The target was a SurA N-terminal domain-containing protein from Propionibacteriaceae, possibly a single domain of it. The site was a largely helical surface, with charged and polar side chains beside a group of leucines.

Target sequence: MSVRQSRRGALGRHLAAAGTVAVLLSGCANHPTDAAVVDGTTISESSLQTTVRAAARALGAAPTDINQRAVLASLVQGAVVDEVAQERGVDVDPRARESLINTEPQLQAFAADPEAAPLAEALADVALVQQQLGPEAFSEAFLAVPVTVNPRYGTWDPTSQEGLTGTGSLSVESYTTP

The starting binder was an antibody Fv: VH: EVQLVESGGGLIQPGGSLRLSCAASGFTFSSYGMSWVRQAPGKGLEWVSVIGLLGSTAYADSVKGRFTISRDNSKNTLYLQMSSLRAEDTAVYYCARLDFDALDYWGQGTMVTVSS VL: DIQMTQSPFTLSASVGDRVTITCRASQSVSDYLNWYQQKPGKAPKLLIYAADTLYSGVPSRFSGSESGTDFTLTISSLQPEDFATYYCQQNNKLPLTFGQGTKVEIK

Structure prediction before any mutation:
């Protein structure tokens, strides 16, 4: 089993001091094109809508039947977990990610579509990092990551443990109306 | 040590319902997928259902629409709700933990007999 | 669905024999192939995962190999405790599927 080391987090997570200044200035105003900001990393509205359409295709649903808040919540969780993995020195094993995707029904469906595949990887990484850290260390690190969500999508509540796993972000019922 | 203990099996008439439980201990239950696998007397293993650690589910065609897998992470318990039972559902039902790409721990099973 | 075809269904062998069991997948499963051992009245136990990786605590006389869609479980020198039924199982794609089993009996 080989381990692939990721370098995305250090360069793509605004670790530079300049990124810190920009985050402070933007923390008081929502950008019109942002769906969420996770520790300075932006999830754009266009990225969200692309993911919503891809999720609709993967689930065999119309885009208007997709719960956009559930999709956004999943993307936010993935970005938060990327920060947690970097902060705690967790290397996600690519073999474990692929194995998990192969045996998680919803993740298999997402992985088959290139525009939904990042959602599958994000959700897999949430599970793998949580498994590696254990529930207490994971919860501590997860709660510490700053998140701002565009108010049109609601309020981010990282303390909802029952709401973070198996909720509307992980099943067909969670992403679509009944 | 990892333990999985199934319960809820028994004798039931065709068309009846049963709920199986699997009590888990010795590991962080919420961090693993869980599966039900059954074995008819004298026969091979048959996968029944999986519930992922992220909550998604899948079923064998032979049980779709009749069986529902669920879990309660606060109680470290896996469930299989079985309805519209048929004689061909007669089997030992095993609870198993899914660790990445293998069923690495199994319970000792609970017997379900569907007979008139 | 991916069908797993095991052979032989039954195998008679003596202690000390080299035993080979084969499993063929109906389509590619990459190396997402597991082997389980089951003794009468007991639950299965995992022996090998990822086609050739020995699970923790499994004796080194067990080994796995693959060639395309053909997979092989080998017991290099059969011991008395190895008389059991062996199952292959793929987890490349849902539904998860098992082979029919191979019973290894005392000759």
């Amino acid at each position: 089993m080989s381990v692939r080391q990721s370098r995305r987090g250090a360069l793509g997570r605004h670790l530079a001091a300049a990124g810190t200044v920009a985050v402070l200035l933007s923390g008081c105003a929502n950008h019109p094109t942002d769906a969420a900001v996770v520790d300075g990393t932006t999830i754009s509205e266009s990225s969200l809508q692309t993911t919503v359409r891809a999720a609709a295709r993967a689930l065999g649903a119309a885009p208007t039947d997709i719960n956009q808040r559930a999709v956004l919540a999943s993307l936010v969780q993935g970005a938060v977990v990327d920060e947690v993995a970097q902060e705690r020195g967790v290397d996600v094993d690519p073999r474990a990610r692929e194995s998990l995707i192969n045996t998680e029904p919803q993740l298999q469906a997402f992985a088959a579509d290139p525009e939904a595949a990042p959602l599958a990887e994000a959700l897999a990484d949430v599970a793998l990092v949580q498994q590696q850290l254990g529930p207490e260390a994971f919860s501590e690190a997860f709660l510490a990551v700053p998140v701002t969500v565009n108010p049109r999508y609601g309020t981010w509540d990282p303390t909802s443990q029952e709401g973070l796993t198996g909720t509307g972000s992980l099943s067909v019922e969670s992403y679509t109306t009944p | 040590e990892v333990q999985l203990v199934e319960s809820g099996g028994g004798l039931i008439q065709p068309g009846g319902s049963l709920r199986l439980s699997c009590a888990a201990s010795g590991f962080t239950f919420s961090s693993y997928g869980m599966s039900w696998v059954r074995q008819a007397p004298g026969k091979g293993l048959e996968w029944v259902s999986v519930i992922g650690l992220l909550g998604s589910t899948a079923y064998a065609d032979s049980v779709k629409g009749r069986f529902t897998i669920s879990r309660d992470n606060s109680k470290n318990t896996l469930y299989l709700q079985m309805s519209s039972l048929r004689a061909e559902d007669t089997a030992v039902y095993y609870c198993a933990r899914l660790d990445f790409d293998a069923l690495d721990y199994w319970g000792q099973g609970t017997m379900v007999t569907v007979s008139s | 669905d991916i069908q797993m075809t095991q052979s032989p269904f039954t195998l008679s062998a003596s202690v000390g024999d080299r035993v080979t069991i084969t499993c063929r997948a109906s389509q590619s499963v990459s190396d997402y192939l597991n082997w389980y051992q089951q003794k009468p009245g007991k639950a299965p136990k995992l022996l090998i995962y990822a086609a050739d990786t020995l699970y923790s605590g499994v004796p080194s006389r067990f080994s796995g190999s693959e060639s395309g869609t053909d997979f092989t479980l080998t017991i290099s020198s059969l011991q008395p405790e190895d008389f059991a039924t062996y199952y292959c199982q793929q987890n490349n794609k849902l539904p998860l599927t098992f082979g029919q089993g191979t019973k290894v009996e005392i000759k």

All structures and binding effects here were computed, not measured at the bench. Numbering runs sequentially along each chain. Binder residues are marked heavy-chain or light-chain, and all others belong to the target. Each variant was built on and compared with the parent, meaning the best design up to that point.

Heavy-chain L53F changed a CDR-H2 leucine that lay against Leu100 and Ala127 and hydrogen-bonded through its backbone to Glu104. Given this swap, the model expected diminished binding, and the leucine stayed. No reliable pose emerged, so I could only infer that the ring was too bulky there.

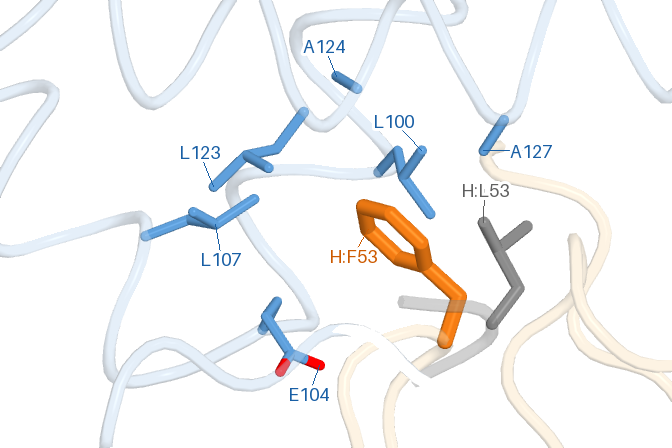
Heavy-chain L53F, with the old side chain in gray, the new in orange, and target residues including Leu100, Glu104 and Ala127 in blue. Only one of the repeated predictions is pictured each time, with dashes for its possible hydrogen bonds; the description keeps to bonds found in a majority of the models.

Heavy-chain L54W replaced the neighboring leucine, which touched Leu107 and Leu123. The swap was expected to lower affinity and was dropped. The complex could not be placed with confidence, but tryptophan's large, rigid ring system may have fitted these leucines poorly.

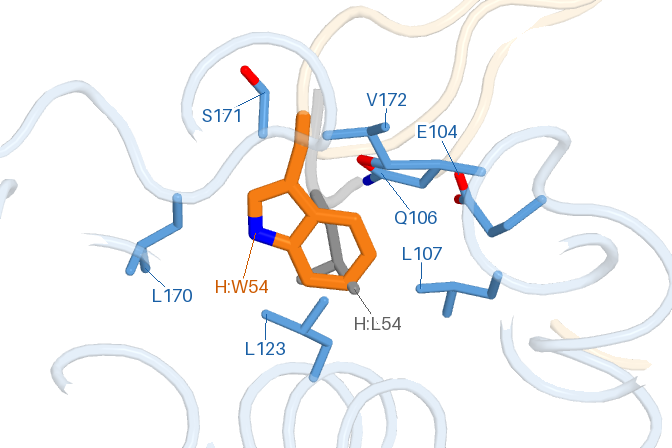
Heavy-chain L54W with target Glu104, Leu107, Leu123 and Leu170.

Heavy-chain D101E lengthened a CDR-H3 aspartate that formed a salt bridge with Arg95 and a hydrogen bond with Ser99. It made predicted binding stronger, and this variant became the parent. The glutamate kept the salt bridge and traded the hydrogen bond for packing against both residues. Its extra methylene probably let the charge reach the arginine more comfortably.

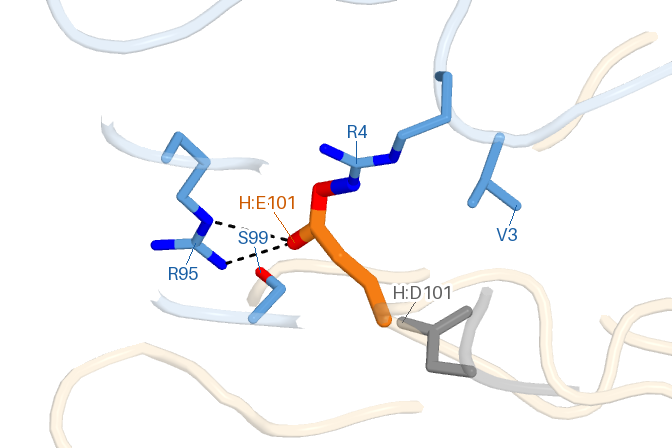
Heavy-chain D101E with target Arg95 and Ser99.

Light-chain L96Y replaced a CDR-L3 leucine that only grazed Thr103. With tyrosine there, the model expected greatly diminished binding, and the parent stood. There was no trustworthy pose to inspect. Position 96 usually lies near the junction of the two antibody domains, so a larger side chain could have disturbed the binder itself.

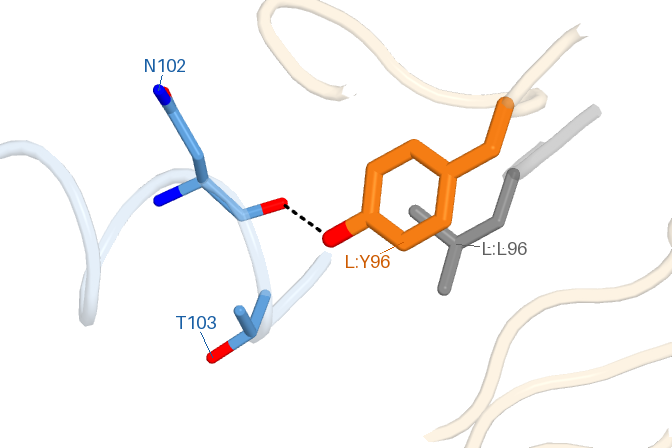
Light-chain L96Y with target Asn102 and Thr103.

Light-chain D31P and Y32K came together in CDR-L1. The aspartate had paired with Arg95, while the tyrosine had rested on Arg95, Glu98 and Ser99 and hydrogen-bonded to Glu98. The pair was expected to lower affinity sharply and was discarded. The modelled pose was uncertain, and the loss of a charge, the loss of a ring and proline's backbone constraint could not be separated.

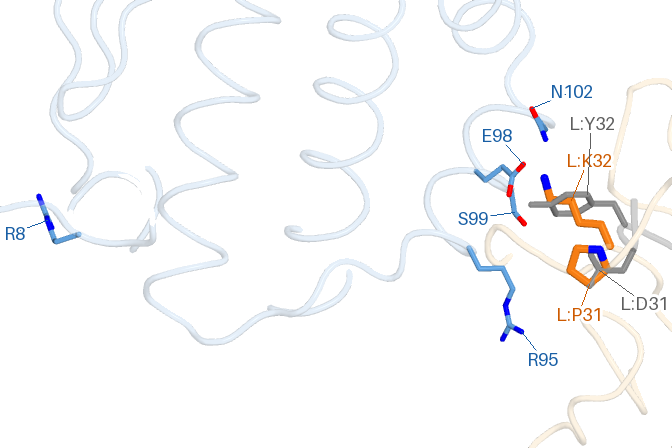
Light-chain D31P and Y32K with target Arg95, Glu98 and Ser99.

Light-chain D31N turned that same partner of Arg95 into a neutral amide. It made predicted binding much weaker, so the aspartate was retained. Although no dependable pose resulted, asparagine is so close to aspartate in shape that the missing charge was the likely cause. That loss might also have sufficed to explain the preceding variant.

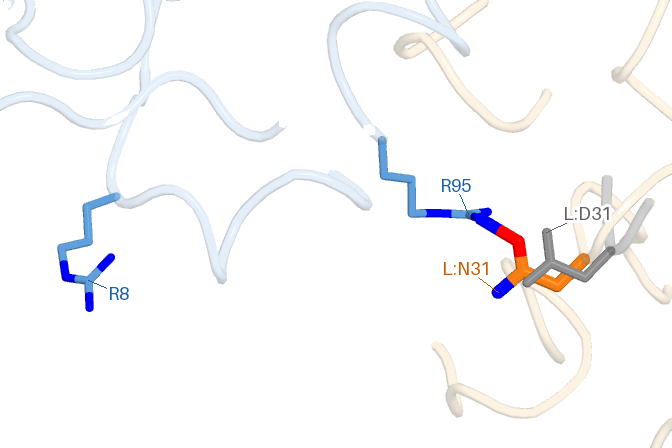
Light-chain D31N with target Arg8 and Arg95.

Light-chain Y32F removed the hydroxyl from the tyrosine that hydrogen-bonded to Glu98. Given this swap, the model expected essentially unaltered binding, and the parent was kept. The hydrogen bond disappeared, but the ring still covered Arg95, Glu98 and Ser99, suggesting that packing mattered more than the hydroxyl.

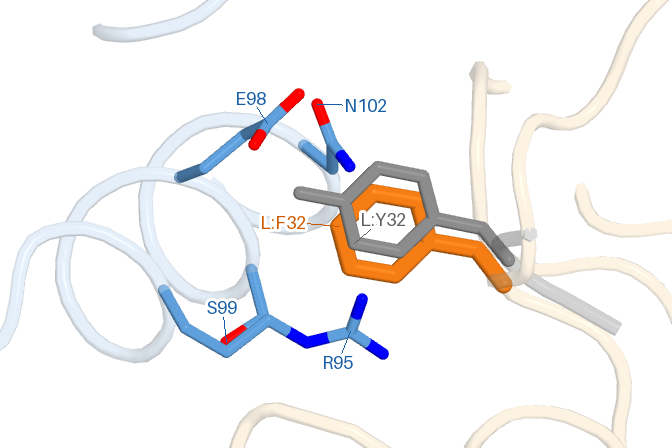
Light-chain Y32F with target Arg95, Glu98, Ser99 and Asn102.

Heavy-chain L54Y replaced a leucine that, in this parent, contacted Leu107, Leu123 and Leu170. It was expected to leave affinity roughly intact and was not adopted. The tyrosine touched Leu123 and Leu170 and hydrogen-bonded to the Leu123 backbone, but it left Leu107, and heavy-chain Leu53 came away from Ala127. The gains and losses plausibly cancelled.

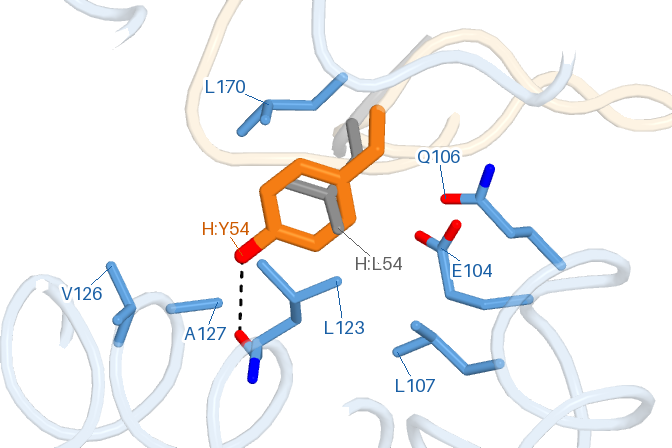
Heavy-chain L54Y with target Leu107, Leu123, Ala127 and Leu170.

Light-chain N92K changed a CDR-L3 asparagine that merely brushed Asn102 and Gln108. The swap strengthened computed binding and was carried forward. The lysine formed a salt bridge with Glu98, so its length and positive charge probably turned a marginal position into a useful one. The pose also shifted, which may have contributed.

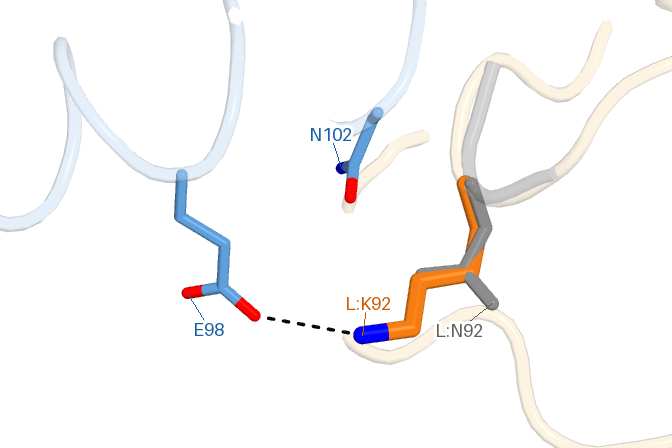
Light-chain N92K with target Glu98 and Asn102.

Heavy-chain L54M put an unbranched side chain in place of the leucine, which now met Glu104, Leu107 and Leu123. The model expected about the same binding, and the parent remained. In a shifted pose, methionine held both target leucines but no longer touched Glu104. It seemed to do much the same hydrophobic job.

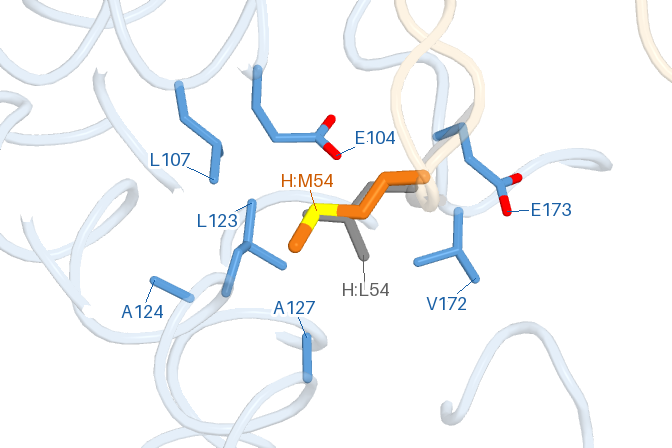
Heavy-chain L54M with target Glu104, Leu107 and Leu123.

Heavy-chain F100D was combined with light-chain D31Q. The CDR-H3 phenylalanine had sat against Leu100, Leu128 and Gln131, and the aspartate had bridged to Arg95. Together the swaps were expected to reduce affinity greatly, and neither was kept. No convincing pose was found. Placing a carboxylate among leucines and removing one from beside an arginine could each have been costly, but this variant did not distinguish them.

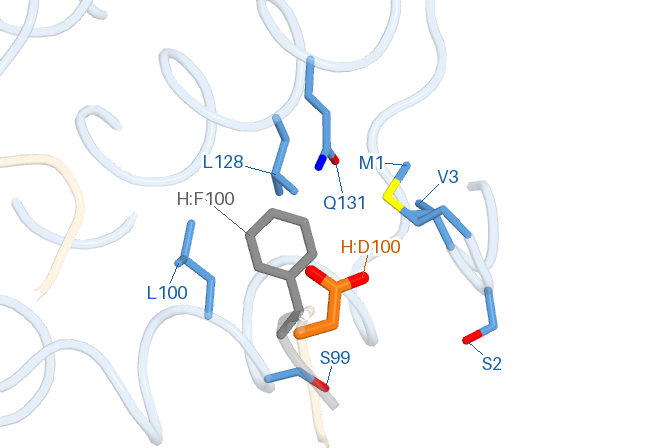
Heavy-chain F100D, with the variant laid onto the earlier design's pose, beside target Leu100, Leu128 and Gln131.

Heavy-chain S30D added a charge at a CDR-H1 position with no consistent target contact. It made predicted binding no different to speak of, and the serine stayed. The pose moved, yet the aspartate found no lasting partner either, which probably explained the indifference.

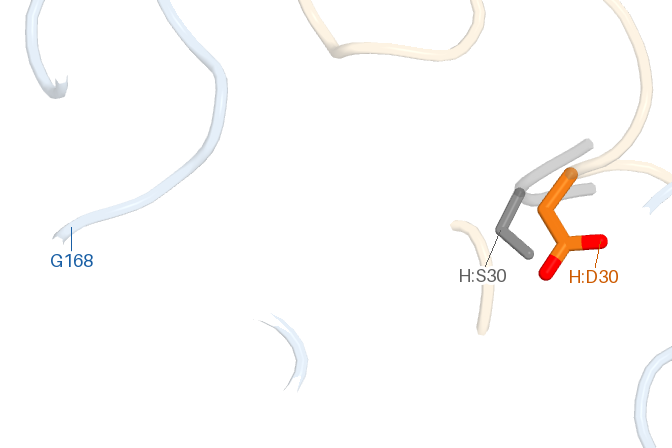
Heavy-chain S30D with target Gly168.

Heavy-chain F100L trimmed the phenylalanine that contacted Leu100, Leu128 and Gln131. Given this swap, the model expected improved binding, and the variant took over as parent. The new leucine still met target Leu100 and Leu128, giving up Gln131 and picking up Ala96. A smaller aliphatic side chain may have nestled more easily against these nonpolar helix residues.

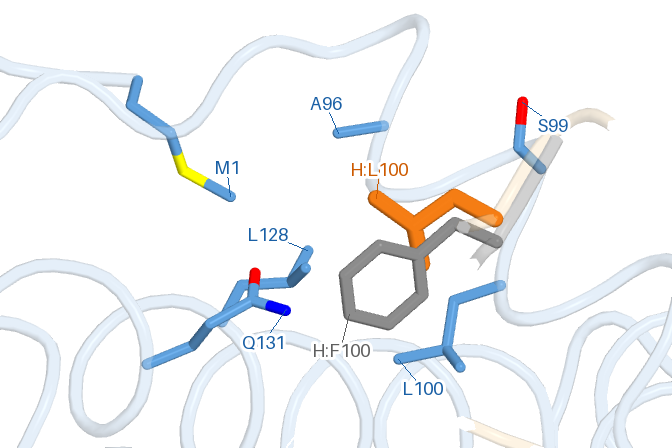
Heavy-chain F100L with target Ala96, Leu100, Leu128 and Gln131.

Heavy-chain L54M was then tried on this parent, where the leucine touched Leu107, Leu123 and Ala127. It was expected to leave affinity about where it was, and the parent was unchanged. Methionine retained only Leu107, so the contacts did not explain why there was no apparent cost.

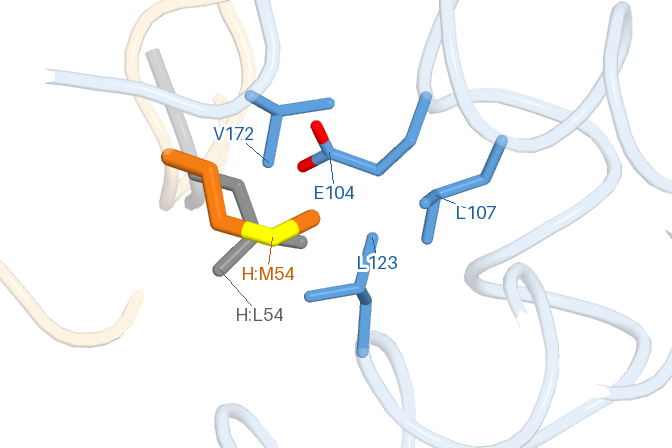
Heavy-chain L54M, with the old binder laid onto the new pose, beside target Glu104, Leu107, Leu123 and Val172.

Heavy-chain L54M was next paired with light-chain N91Q. The leucine had those same contacts, while the CDR-L3 asparagine scarcely reached Asn102 and Thr103. The combination made modelled binding stronger, and both swaps entered the parent. Methionine lay against Leu107 and Leu123, and glutamine settled onto Thr103. Elsewhere, heavy-chain Val50 gained contact with Pro105 and heavy-chain Leu100 with Ser99, while heavy-chain Ser56 moved its hydrogen bond from Glu104 to the Gln106 backbone. Since methionine alone had been neutral on the same parent, the gain apparently needed the glutamine, perhaps for its longer reach. Whether glutamine would have sufficed alone was untested.

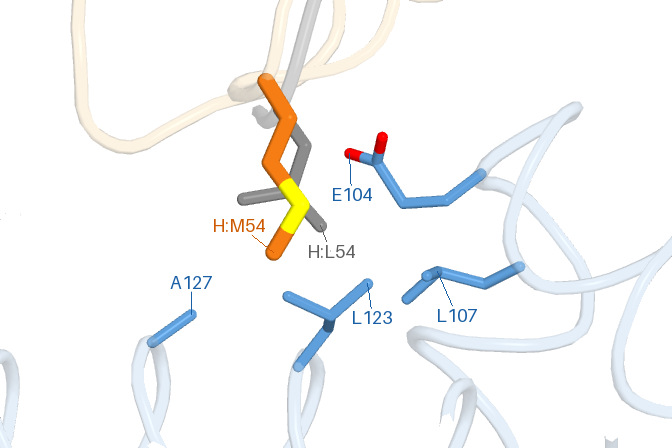
Heavy-chain L54M, with the old binder laid onto the new pose, beside target Glu104, Leu107, Leu123 and Ala127.

Light-chain Y32R replaced the tyrosine that lay across Arg95, Glu98 and Ser99 and hydrogen-bonded to Glu98. With arginine there, the model expected little change in binding, and the tyrosine was kept. The arginine preserved the packing, formed a salt bridge with Glu98, and hydrogen-bonded to Ser99 and the Arg95 backbone. Light-chain Lys92 also gained a backbone hydrogen bond to Asn102. However, the new positive charge sat close to that of Arg95, and repulsion may have offset these additions.

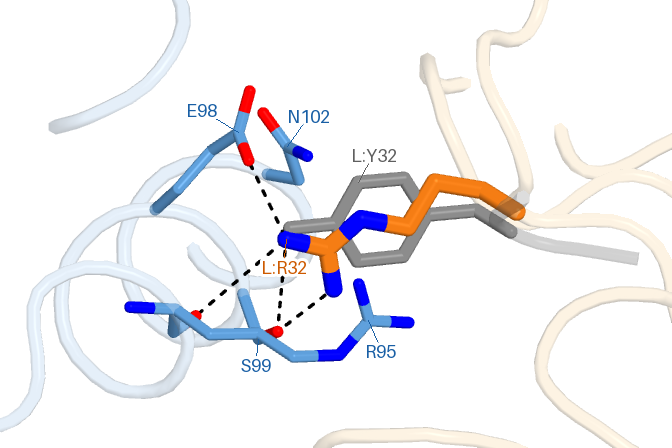
Light-chain Y32R with target Arg95, Glu98, Ser99 and Asn102.

The best design overall carried heavy-chain L54M, F100L and D101E with light-chain N91Q and N92K. Its predicted binding was far better than that of the starting Fv, and its interface was modelled with confidence.

Final sequence: VH: EVQLVESGGGLIQPGGSLRLSCAASGFTFSSYGMSWVRQAPGKGLEWVSVIGLMGSTAYADSVKGRFTISRDNSKNTLYLQMSSLRAEDTAVYYCARLDLEALDYWGQGTMVTVSS VL: DIQMTQSPFTLSASVGDRVTITCRASQSVSDYLNWYQQKPGKAPKLLIYAADTLYSGVPSRFSGSESGTDFTLTISSLQPEDFATYYCQQQKKLPLTFGQGTKVEIK

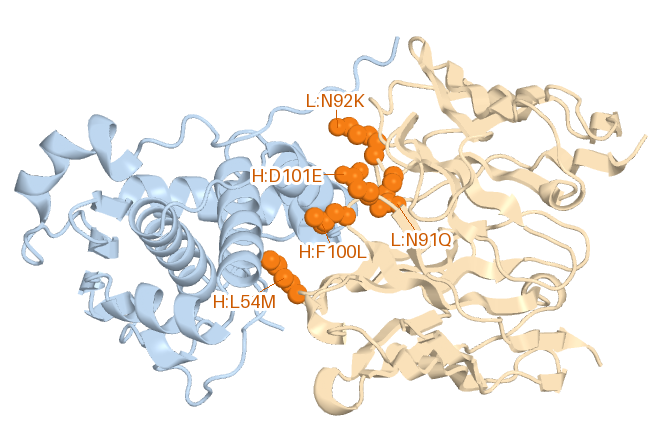
The whole final complex, with the target in pale blue, the binder in pale orange and the side chains that differ from the start as orange spheres.

Taken together, the predictions favored matching the charges on the helix bearing Arg95 and Glu98. That meant aspartate at light-chain 31 and glutamate at heavy-chain 101 facing the arginine, and lysine at light-chain 92 facing Glu98. Light-chain 32 covered this stretch about equally well as tyrosine, phenylalanine or arginine, so extra polar bonds there brought no net benefit.

On the nonpolar surface they favored medium-sized aliphatic side chains: leucine at heavy-chain 100 against target Ala96 and Leu100, leucine at heavy-chain 53 with its backbone bonded to Glu104, and leucine or methionine at heavy-chain 54 against Leu107 and Leu123, though tyrosine was tolerated there. Around Thr103 and Pro105, the favored design used light-chain Gln91 and Leu94 with heavy-chain Val50, Ser56, Ala58 and Leu98. The predictions argued against phenylalanine at heavy-chain 53 and tryptophan at heavy-chain 54, and most strongly against tyrosine at light-chain 96 or losing the negative charge at light-chain 31.